The target is molybdopterin (MPT) converting factor, subunit 1, from Picrophilus torridus.

Target sequence: MIRIIYFAAARDRSGTDNEYIDYKGSLTELKKIIYERHNDLKSMDLLFAVNRRYVDDCIIKDGDEIAVFPPVSGG

Starting nanobody, numbered sequentially along the chain: QVQLVESGGGLVQAGGSLRLSCAASGSIDDFFMMGWYRQAPGKQRELVAAIFDNGKPEYADSVKGRFTISRDNAKNTVYLQMNSLKPGDTAVYYCNLFYFEGDDEYHYWGQGTQVTVSS

Co-folded model of the target and the binder:
């Protein structure tokens, strides 16, 4: 299980603040899954952090935490 | 508690250059992102440039190749070098610092510095 945490407008558009899914694989493929689960996020530019770090791509493993957030458009 | 102070704004002719500075005070060792946003009158605040905890910069398409973000870790200061300025770059520029603590996100904003580009 991995935990996906939605911040700011991503939380509002997805309708949830977090969720758990059973996933192993690349972050690149996980991004596609997130957009497919939450069609309302497809119009947003989103940033992704893995275990609170910015990464280009990595292998997502059990127990990982994925933060999903937009570039901040205001306070 | 973090405080951000911007400087370096001003009036410049199109094609000119400016260098913005954002000095951070307080504890910033665990930041996720520092960046520059801008807001023109009647428009929403938009991301201009960011530098992440791994040192990677990101830029808005409208400024790629003209603006450069950099960081001085010794002084907790982030810079935005703005070259080939256009009237469309006119805005108030805000420094932002973003970090995670637990399941929460925290954003700190500076007061803003005006950049005006005359044709």
């Amino acid at each position: 299980m991995i935990r996906i945490i939605y911040f700011a407008a991503a939380r509002d558009r997805s309708g949830t603040d977090n969720e758990y899914i059973d996933y192993k694989g690349s972050l690149t493929e996980l991004k596609k899954i997130i957009y497919e689960r939450h069609n309302d996020l497809k119009s947003m530019d989103l940033l992704f952090a893995v275990n609170r770090r910015y990464v280009d791509d990595c292998i997502i493993k059990d127990g990982d935490e994925i933060a999903v957030f937009p570039p901040v458009s205001g306070g | 508690q973090v405080q951000l102070v911007e400087s370096g704004g001003g009036l410049v002719q199109a094609g000119g250059s400016l260098r913005l500075s954002c000095a951070a005070s307080g504890s910033i060792d665990d930041f996720f992102m520092m960046g520059w946003y801008r807001q023109a009158p009647g428009k929403q605040r938009e991301l201009v440039a960011a530098i992440f905890d791994n040192g990677k910069p990101e830029y808005a398409d409208s400024v790629k190749g003209r603006f450069t973000i950099s960081r001085d870790n010794a002084k907790n200061t982030v810079y935005l070098q703005m070259n080939s300025l256009k009237p469309g770059d006119t805005a108030v520029y805000y420094c932002n610092l973003f970090y995670f603590e637990g399941d929460d996100e925290y954003h700190y904003w500076g007061q803003g510095t005006q950049v005006t580009v005359s044709s």

All structures and binding effects here are computational predictions, not experimental measurements.

Trial 1. After the nanobody replacements D53A/E101R/E105Q, does binding to the target go down?

Result: Yes, predicted binding falls, so the starting design remains the reference, the best so far and the base for new edits. In it, binder Asp53 forms a salt bridge with target Arg53 and a hydrogen bond to the backbone of target Tyr54, while binder Glu105 rests against target Phe7. Alanine cannot provide Asp53's polar side-chain contacts, a possible cause, but the variant has no reliable pose to inspect.

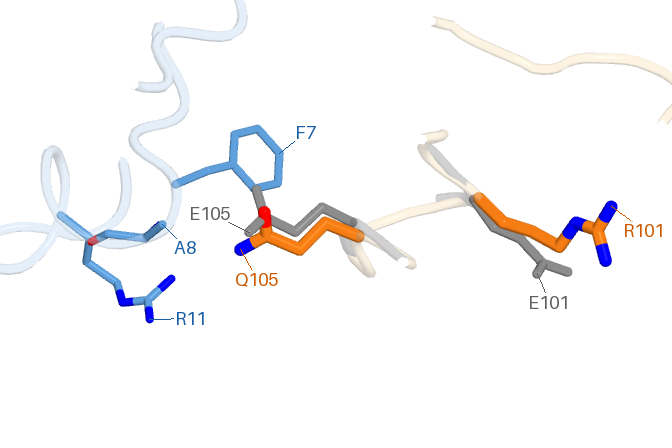
E105Q and E101R laid onto the reference pose near target Phe7, Ala8 and Arg11, with old side chains gray, new ones orange and target residues blue. Only one of the repeated predictions is pictured each time, with dashes for its possible hydrogen bonds; a bond that most other predictions lack is treated as absent in the text.

Trial 2. If D53Y/G102N were the only difference from the reference, would binding remain the same?

Result: No, it is predicted to decrease, and the variant's placement is uncertain. Tyrosine may be too bulky where binder Asp53 meets the target backbone. Binder Gly102 only grazes target Arg52, though replacing it could restrict the CDR3 loop.

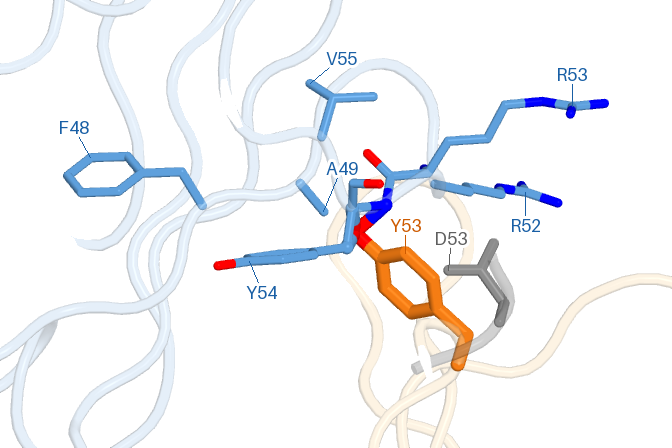
D53Y beside target Arg52, Arg53 and Tyr54.

Trial 3. Does the F32G/E58D/F100W variant retain less affinity than the reference?

Result: Yes, its computed affinity is lower, with no dependable pose. Binder Phe32 and Phe100 both lie against target Phe69 in the reference. Removing one ring while enlarging the other plausibly spoils that hydrophobic fit.

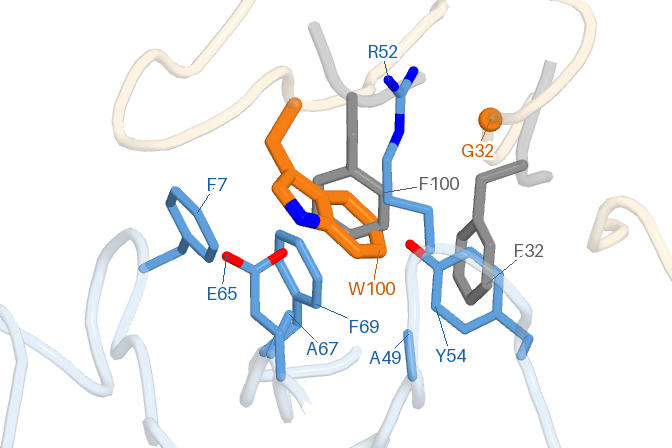
F100W and F32G among target Phe7, Tyr54 and Phe69.

Trial 4. Does binding survive F100Y/D104N intact?

Result: Yes, predicted binding is about the same, and the reference stays. Binder Tyr100 gains a hydrogen bond to the backbone of target Arg52 and exchanges contact with target Phe69 for Ala49, perhaps an even trade. Binder residue 104 merely brushes target Phe7 in either form.

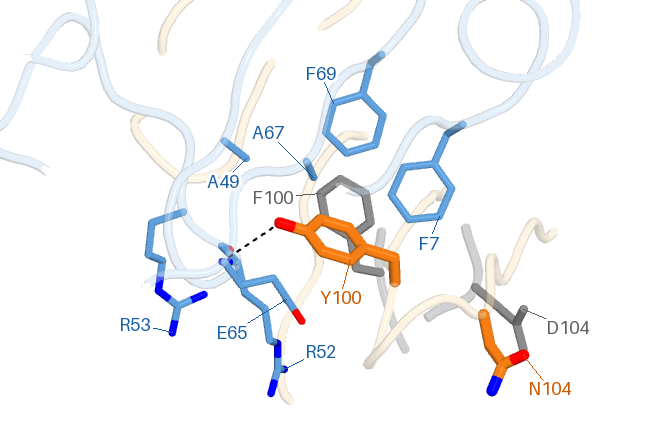
F100Y and D104N with target Phe7, Arg52 and Phe69.

Trial 5. How would F52L/D53W/D103I change the interaction with the target?

Result: It is predicted to weaken it. The replacements remove the binder aspartates that pair with target Arg53 and Arg3, and tryptophan may crowd CDR2. Without a trustworthy pose, the cause stays open.

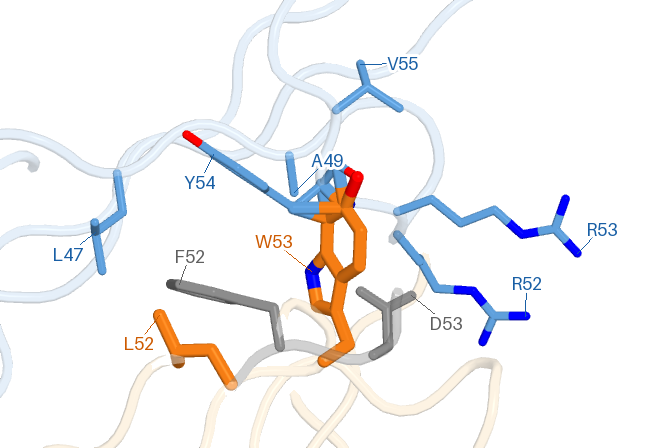
D53W and F52L near target Leu47, Arg53 and Tyr54.

Trial 6. After F32I/E58K/F100Y, does binding go down?

Result: No, predicted binding rises greatly, and this variant becomes the reference. Binder Ile32 keeps contact with target Ala49 and Phe69 but leaves target Arg53 and Tyr54 for Arg52. Binder Glu58 hardly reached the target, whereas Lys58 pairs with target Asp45 and lies along Leu47. Binder Tyr100 hydrogen-bonds to target Glu65, and binder Glu105 engages target Arg11 and the Ala8 backbone.

Tyr100 lacks the Glu65 bond in trial 4, so the smaller residue at binder position 32 may help it settle, although no replacement is tested alone.

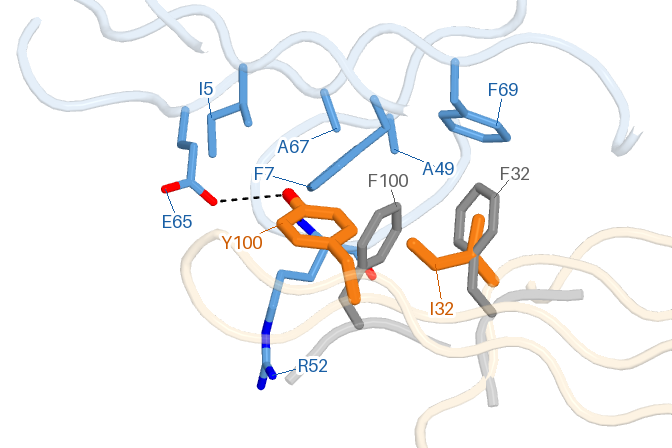
F100Y and F32I with target Arg52, Glu65 and Phe69.

Trial 7. If F52R/D53K/E105D were the only difference, would binding remain the same?

Result: No, a large decrease is predicted, and no clear pose emerges. Binder Phe52's ring, which covers target Leu47 and Tyr54, gives way to a charge, and binder Lys53 could repel target Arg53. The shorter binder Asp105 may also struggle to reach target Arg11.

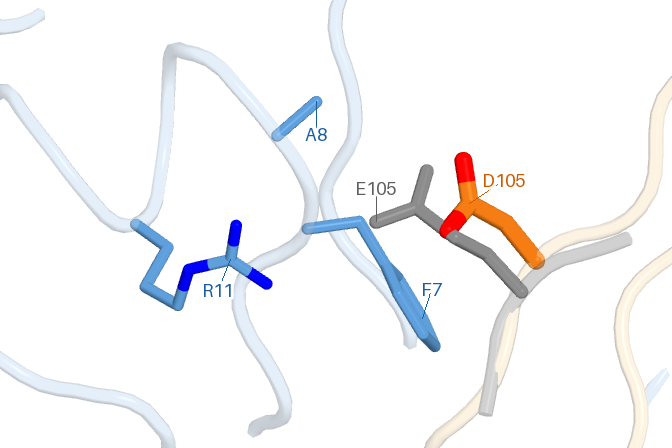
E105D beside target Phe7, Ala8 and Arg11.

Trial 8. Does the F52P/G102M/D103M variant retain less affinity than the reference?

Result: Yes, it is predicted to retain far less. Proline may distort CDR2, and methionine cannot reproduce the salt bridge from binder Asp103 to target Arg3. Both explanations rest on the old contacts, since the variant cannot be placed reliably.

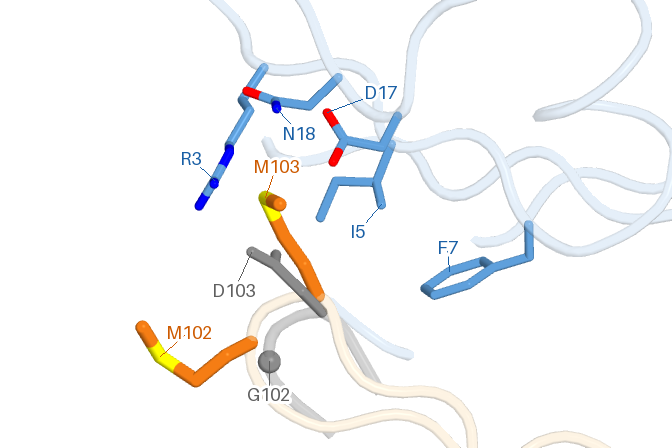
D103M and G102M near target Arg3, Ile5 and Phe7.

Trial 9. Does binding survive K58A/N96S/E101S intact?

Result: No, modelled binding weakens. Binder Ala58 loses the lysine's contacts with target Asp45 and Leu47. That is the likeliest cause, because binder positions 96 and 101 have little or no contact before or after, though they could affect loop shape.

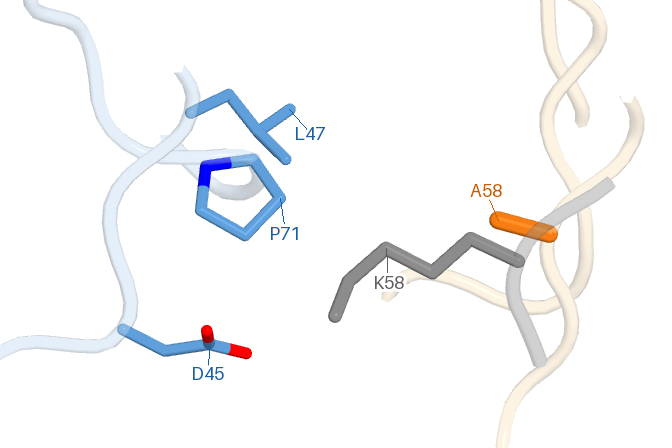
K58A with target Asp45, Leu47 and Pro71.

Trial 10. How would I32F/G102L/D103N change the interaction?

Result: It is expected to weaken it. Binder Phe32 returns to target Arg53 and Tyr54, and binder Tyr100 loses its bond to target Glu65, again suggesting that the two binder positions are coupled. Binder Asn103 also offers target Arg3 a hydrogen bond in place of a salt bridge.

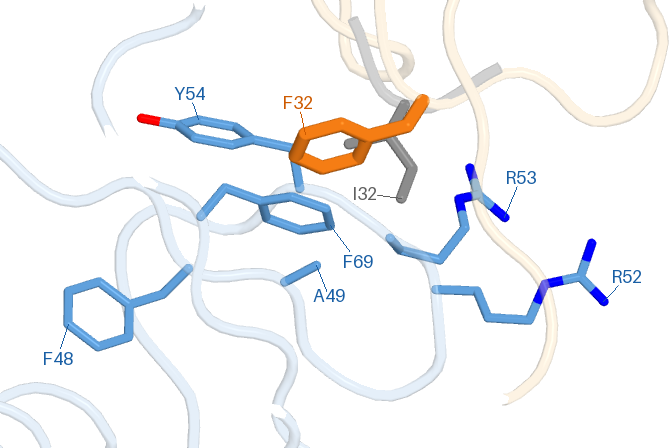
I32F among target Ala49, Arg53, Tyr54 and Phe69.

Trial 11. After D30W/F52M/G102E, does binding go down?

Result: No, predicted binding stays about level, and the reference is kept. Binder Met52 covers target Leu47 and Tyr54 as phenylalanine did, and binder Trp30 leans on target Arg52. The binder's links to target Asp45 and Glu65 disappear, so new packing may offset lost polar contacts.

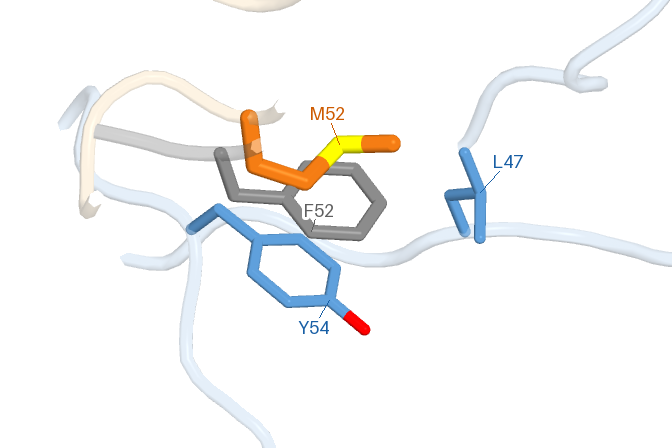
F52M beside target Leu47 and Tyr54.

Trial 12. If F98Y/Y100D/H107Y were the only difference, would binding remain the same?

Result: No, computed binding drops sharply, leaving no credible pose. Binder Tyr100 lies against target Phe7, Arg52 and Ala67. Aspartate removes that ring and would bring a negative charge near target Glu65. The new tyrosines may also fit poorly at target Phe69 and Val72.

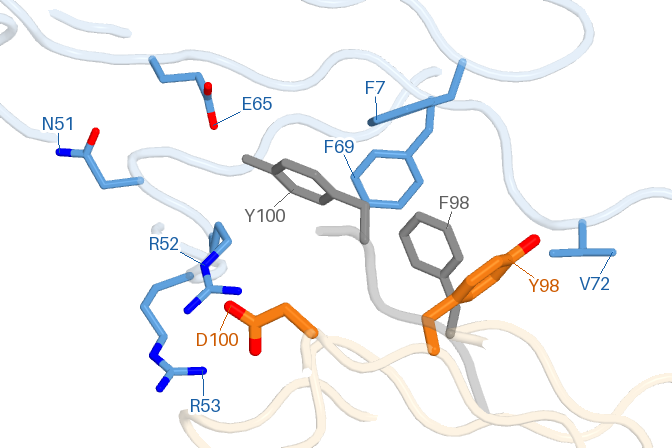
Y100D and F98Y laid onto the reference pose near target Phe7, Glu65 and Phe69.

Trial 13. Does the D53N/D103I variant retain less affinity than the reference?

Result: No, it is predicted to hold more, and it becomes the reference. Binder Asn53 gives up a salt bridge but hydrogen-bonds to the target backbone at both Arg52 and Tyr54, while its own backbone bonds to target Arg53. Binder Ile103 exchanges the salt bridge with target Arg3 for packing against target Ile5 and Asn18.

Exposed salt bridges often contribute little because water competes for the charges, which may explain why these trades pay. D103I also appears in trial 5, whose loss may therefore come from its companions.

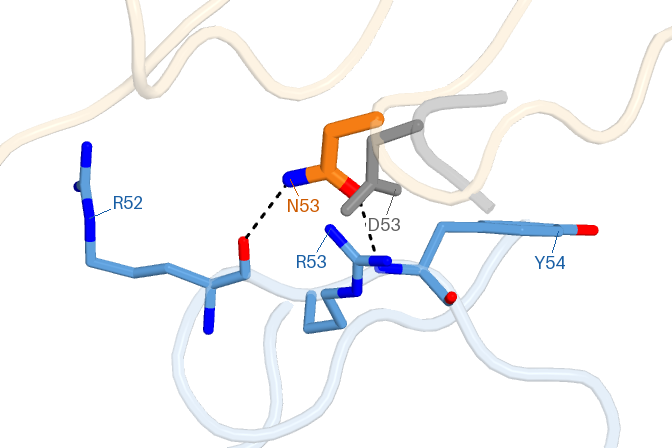
D53N with target Arg52, Arg53 and Tyr54.

Trial 14. Does binding survive I32F/N53D/I103L intact?

Result: No, it weakens in the prediction. Binder Leu103 still meets target Ile5 and Asn18, so the two reversions are likelier causes. Binder Asp53 lacks asparagine's extra hydrogen bonds, and with binder Phe32 restored, Tyr100 again loses its bond to target Glu65.

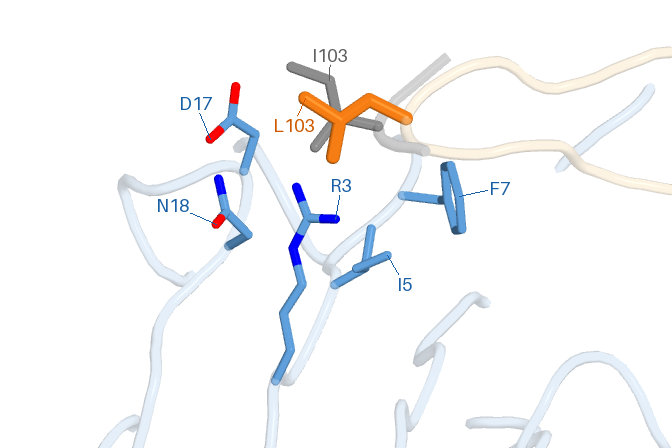
I103L near target Arg3, Ile5 and Asn18.

Trial 15. How would K56I/F98W/Y100D change the interaction?

Result: It is predicted to weaken it greatly, and the pose is unresolved. Y100D is shared with trial 12, which makes it a suspect. However, binder Lys56's salt bridge with target Asp56 is also removed, and tryptophan may not fit where binder Phe98 meets target Phe7 and Phe69.

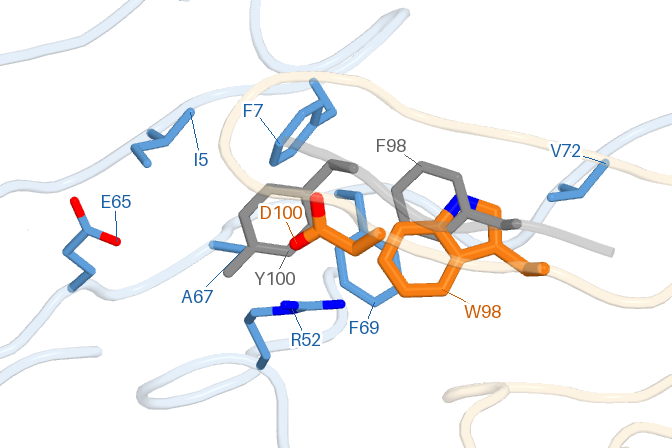
Y100D and F98W among target Phe7, Glu65 and Phe69.

Trial 16. After F52L/N53D/Y100F, does binding go down?

Result: Yes, computed binding goes down. Binder Leu52 keeps contact with target Leu47 and Tyr54, and binder Phe100 keeps its packing but has no hydroxyl for target Glu65. Binder positions 53 and 54 also lose hydrogen bonds to the target's Arg52 to Tyr54 loop, so the cost appears mainly polar.

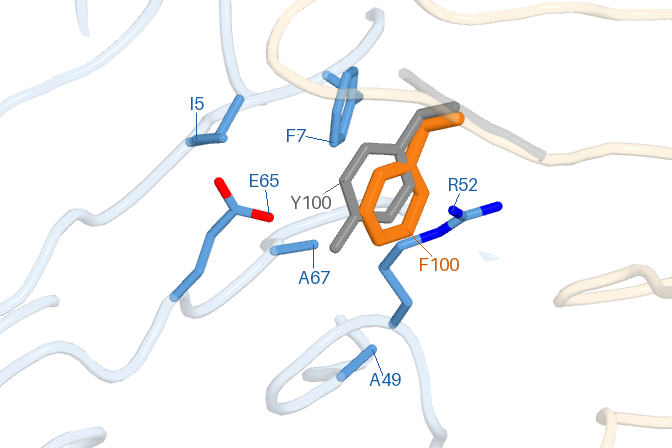
Y100F with target Phe7, Arg52 and Glu65.

Trial 17. If D30S/I32T/N54Y were the only difference, would binding remain the same?

Result: No, it is expected to decrease steeply. Binder Ser30 loses the salt bridge and hydrogen bond that Asp30 makes with target Arg52 in this reference, and binder Thr32 also lets go of that arginine. Binder Tyr54 rests on target Arg53, giving up asparagine's bond to the backbone of target Tyr54. All three seem to loosen the grip on one target loop.

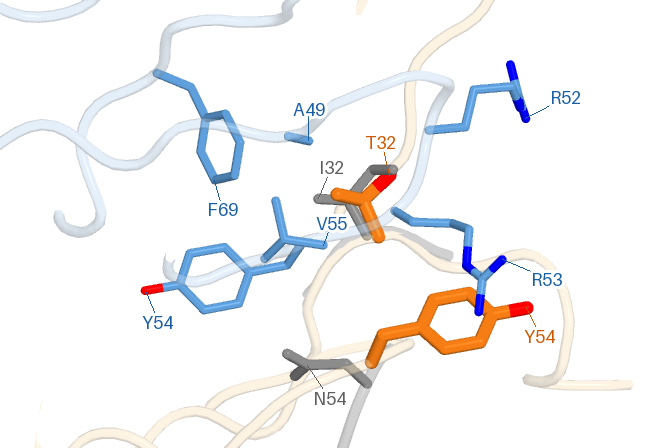
N54Y and I32T near target Arg52, Arg53, Tyr54 and Phe69.

Trial 18. Does the F52L/P57L/Y99K variant retain less affinity than the reference?

Result: No, its predicted affinity is higher, and it becomes the reference. Binder Leu52 keeps contact with target Tyr54 and shifts from target Leu47 to Phe69. Binder Met33 now reaches target Phe69 and Pro71, and binder Tyr37 also meets that proline, although the salt bridge to target Asp45 is lost.

Closer hydrophobic packing may explain the gain. Yet F52L also occurs in two losing variants, so binder Leu57 and Lys99 may help indirectly despite making no lasting target contact.

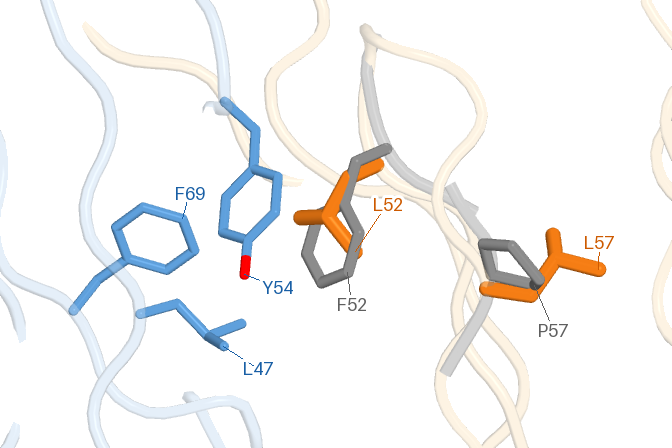
F52L and P57L with target Leu47, Tyr54 and Phe69.

Trial 19. Does binding survive I32F/M33I/L57T intact?

Result: No, predicted binding weakens greatly. Binder Ile33 loses methionine's contacts with target Phe69 and Pro71, and binder Leu52 also leaves that phenylalanine. Binder Phe32 touches more of the target, while binder Thr57 stays clear of it. The branched isoleucine probably lacks the necessary reach, and the restored ring may displace its neighbors.

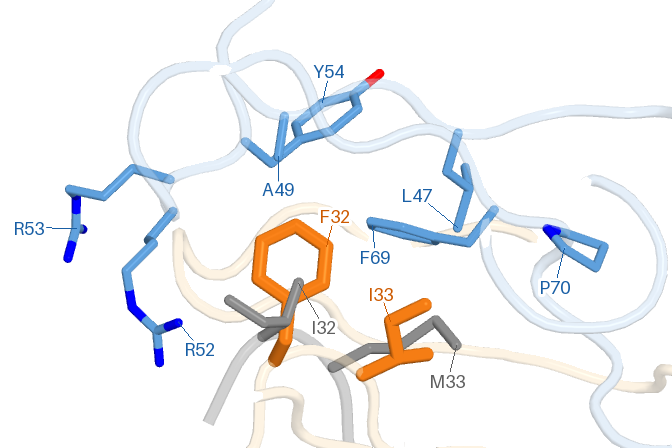
I32F and M33I among target Ala49, Tyr54 and Phe69.

The best design overall comes from trial 18. It carries F32I/F52L/D53N/P57L/E58K/Y99K/F100Y/D103I and is predicted to bind far better than the start.

Final sequence: QVQLVESGGGLVQAGGSLRLSCAASGSIDDFIMMGWYRQAPGKQRELVAAILNNGKLKYADSVKGRFTISRDNAKNTVYLQMNSLKPGDTAVYYCNLFKYEGIDEYHYWGQGTQVTVSS

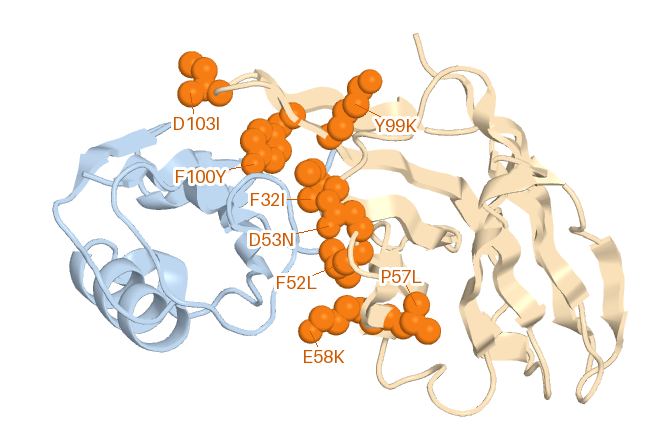
The final complex, with the target pale blue, the binder pale orange and side chains that differ from the start as orange spheres.

The predictions favor a binder that covers the target's hydrophobic strand surface and neighboring loops. Binder Ile32, Met33, Leu52 and Phe98 gather around target Phe69, binder Met33 and Tyr37 meet target Pro71, and an aliphatic side chain at binder position 103 covers target Ile5. Binder position 100 suits an aromatic ring against target Phe7, preferably a tyrosine able to reach target Glu65.

Around this core, they favor small hydrogen-bonding side chains, binder Asn53 and Asn54, along the target backbone from Arg52 to Tyr54. Binder Lys56 and Glu105 complement target Asp56 and Arg11, and the long binder Lys58 reaches target Leu47.

With the caution that every replacement is tested in company, the predictions argue against restoring binder Phe32, shortening Met33 or Lys58, and placing arginine or proline at binder position 52, bulky residues at 53 or 54, or aspartate at 100.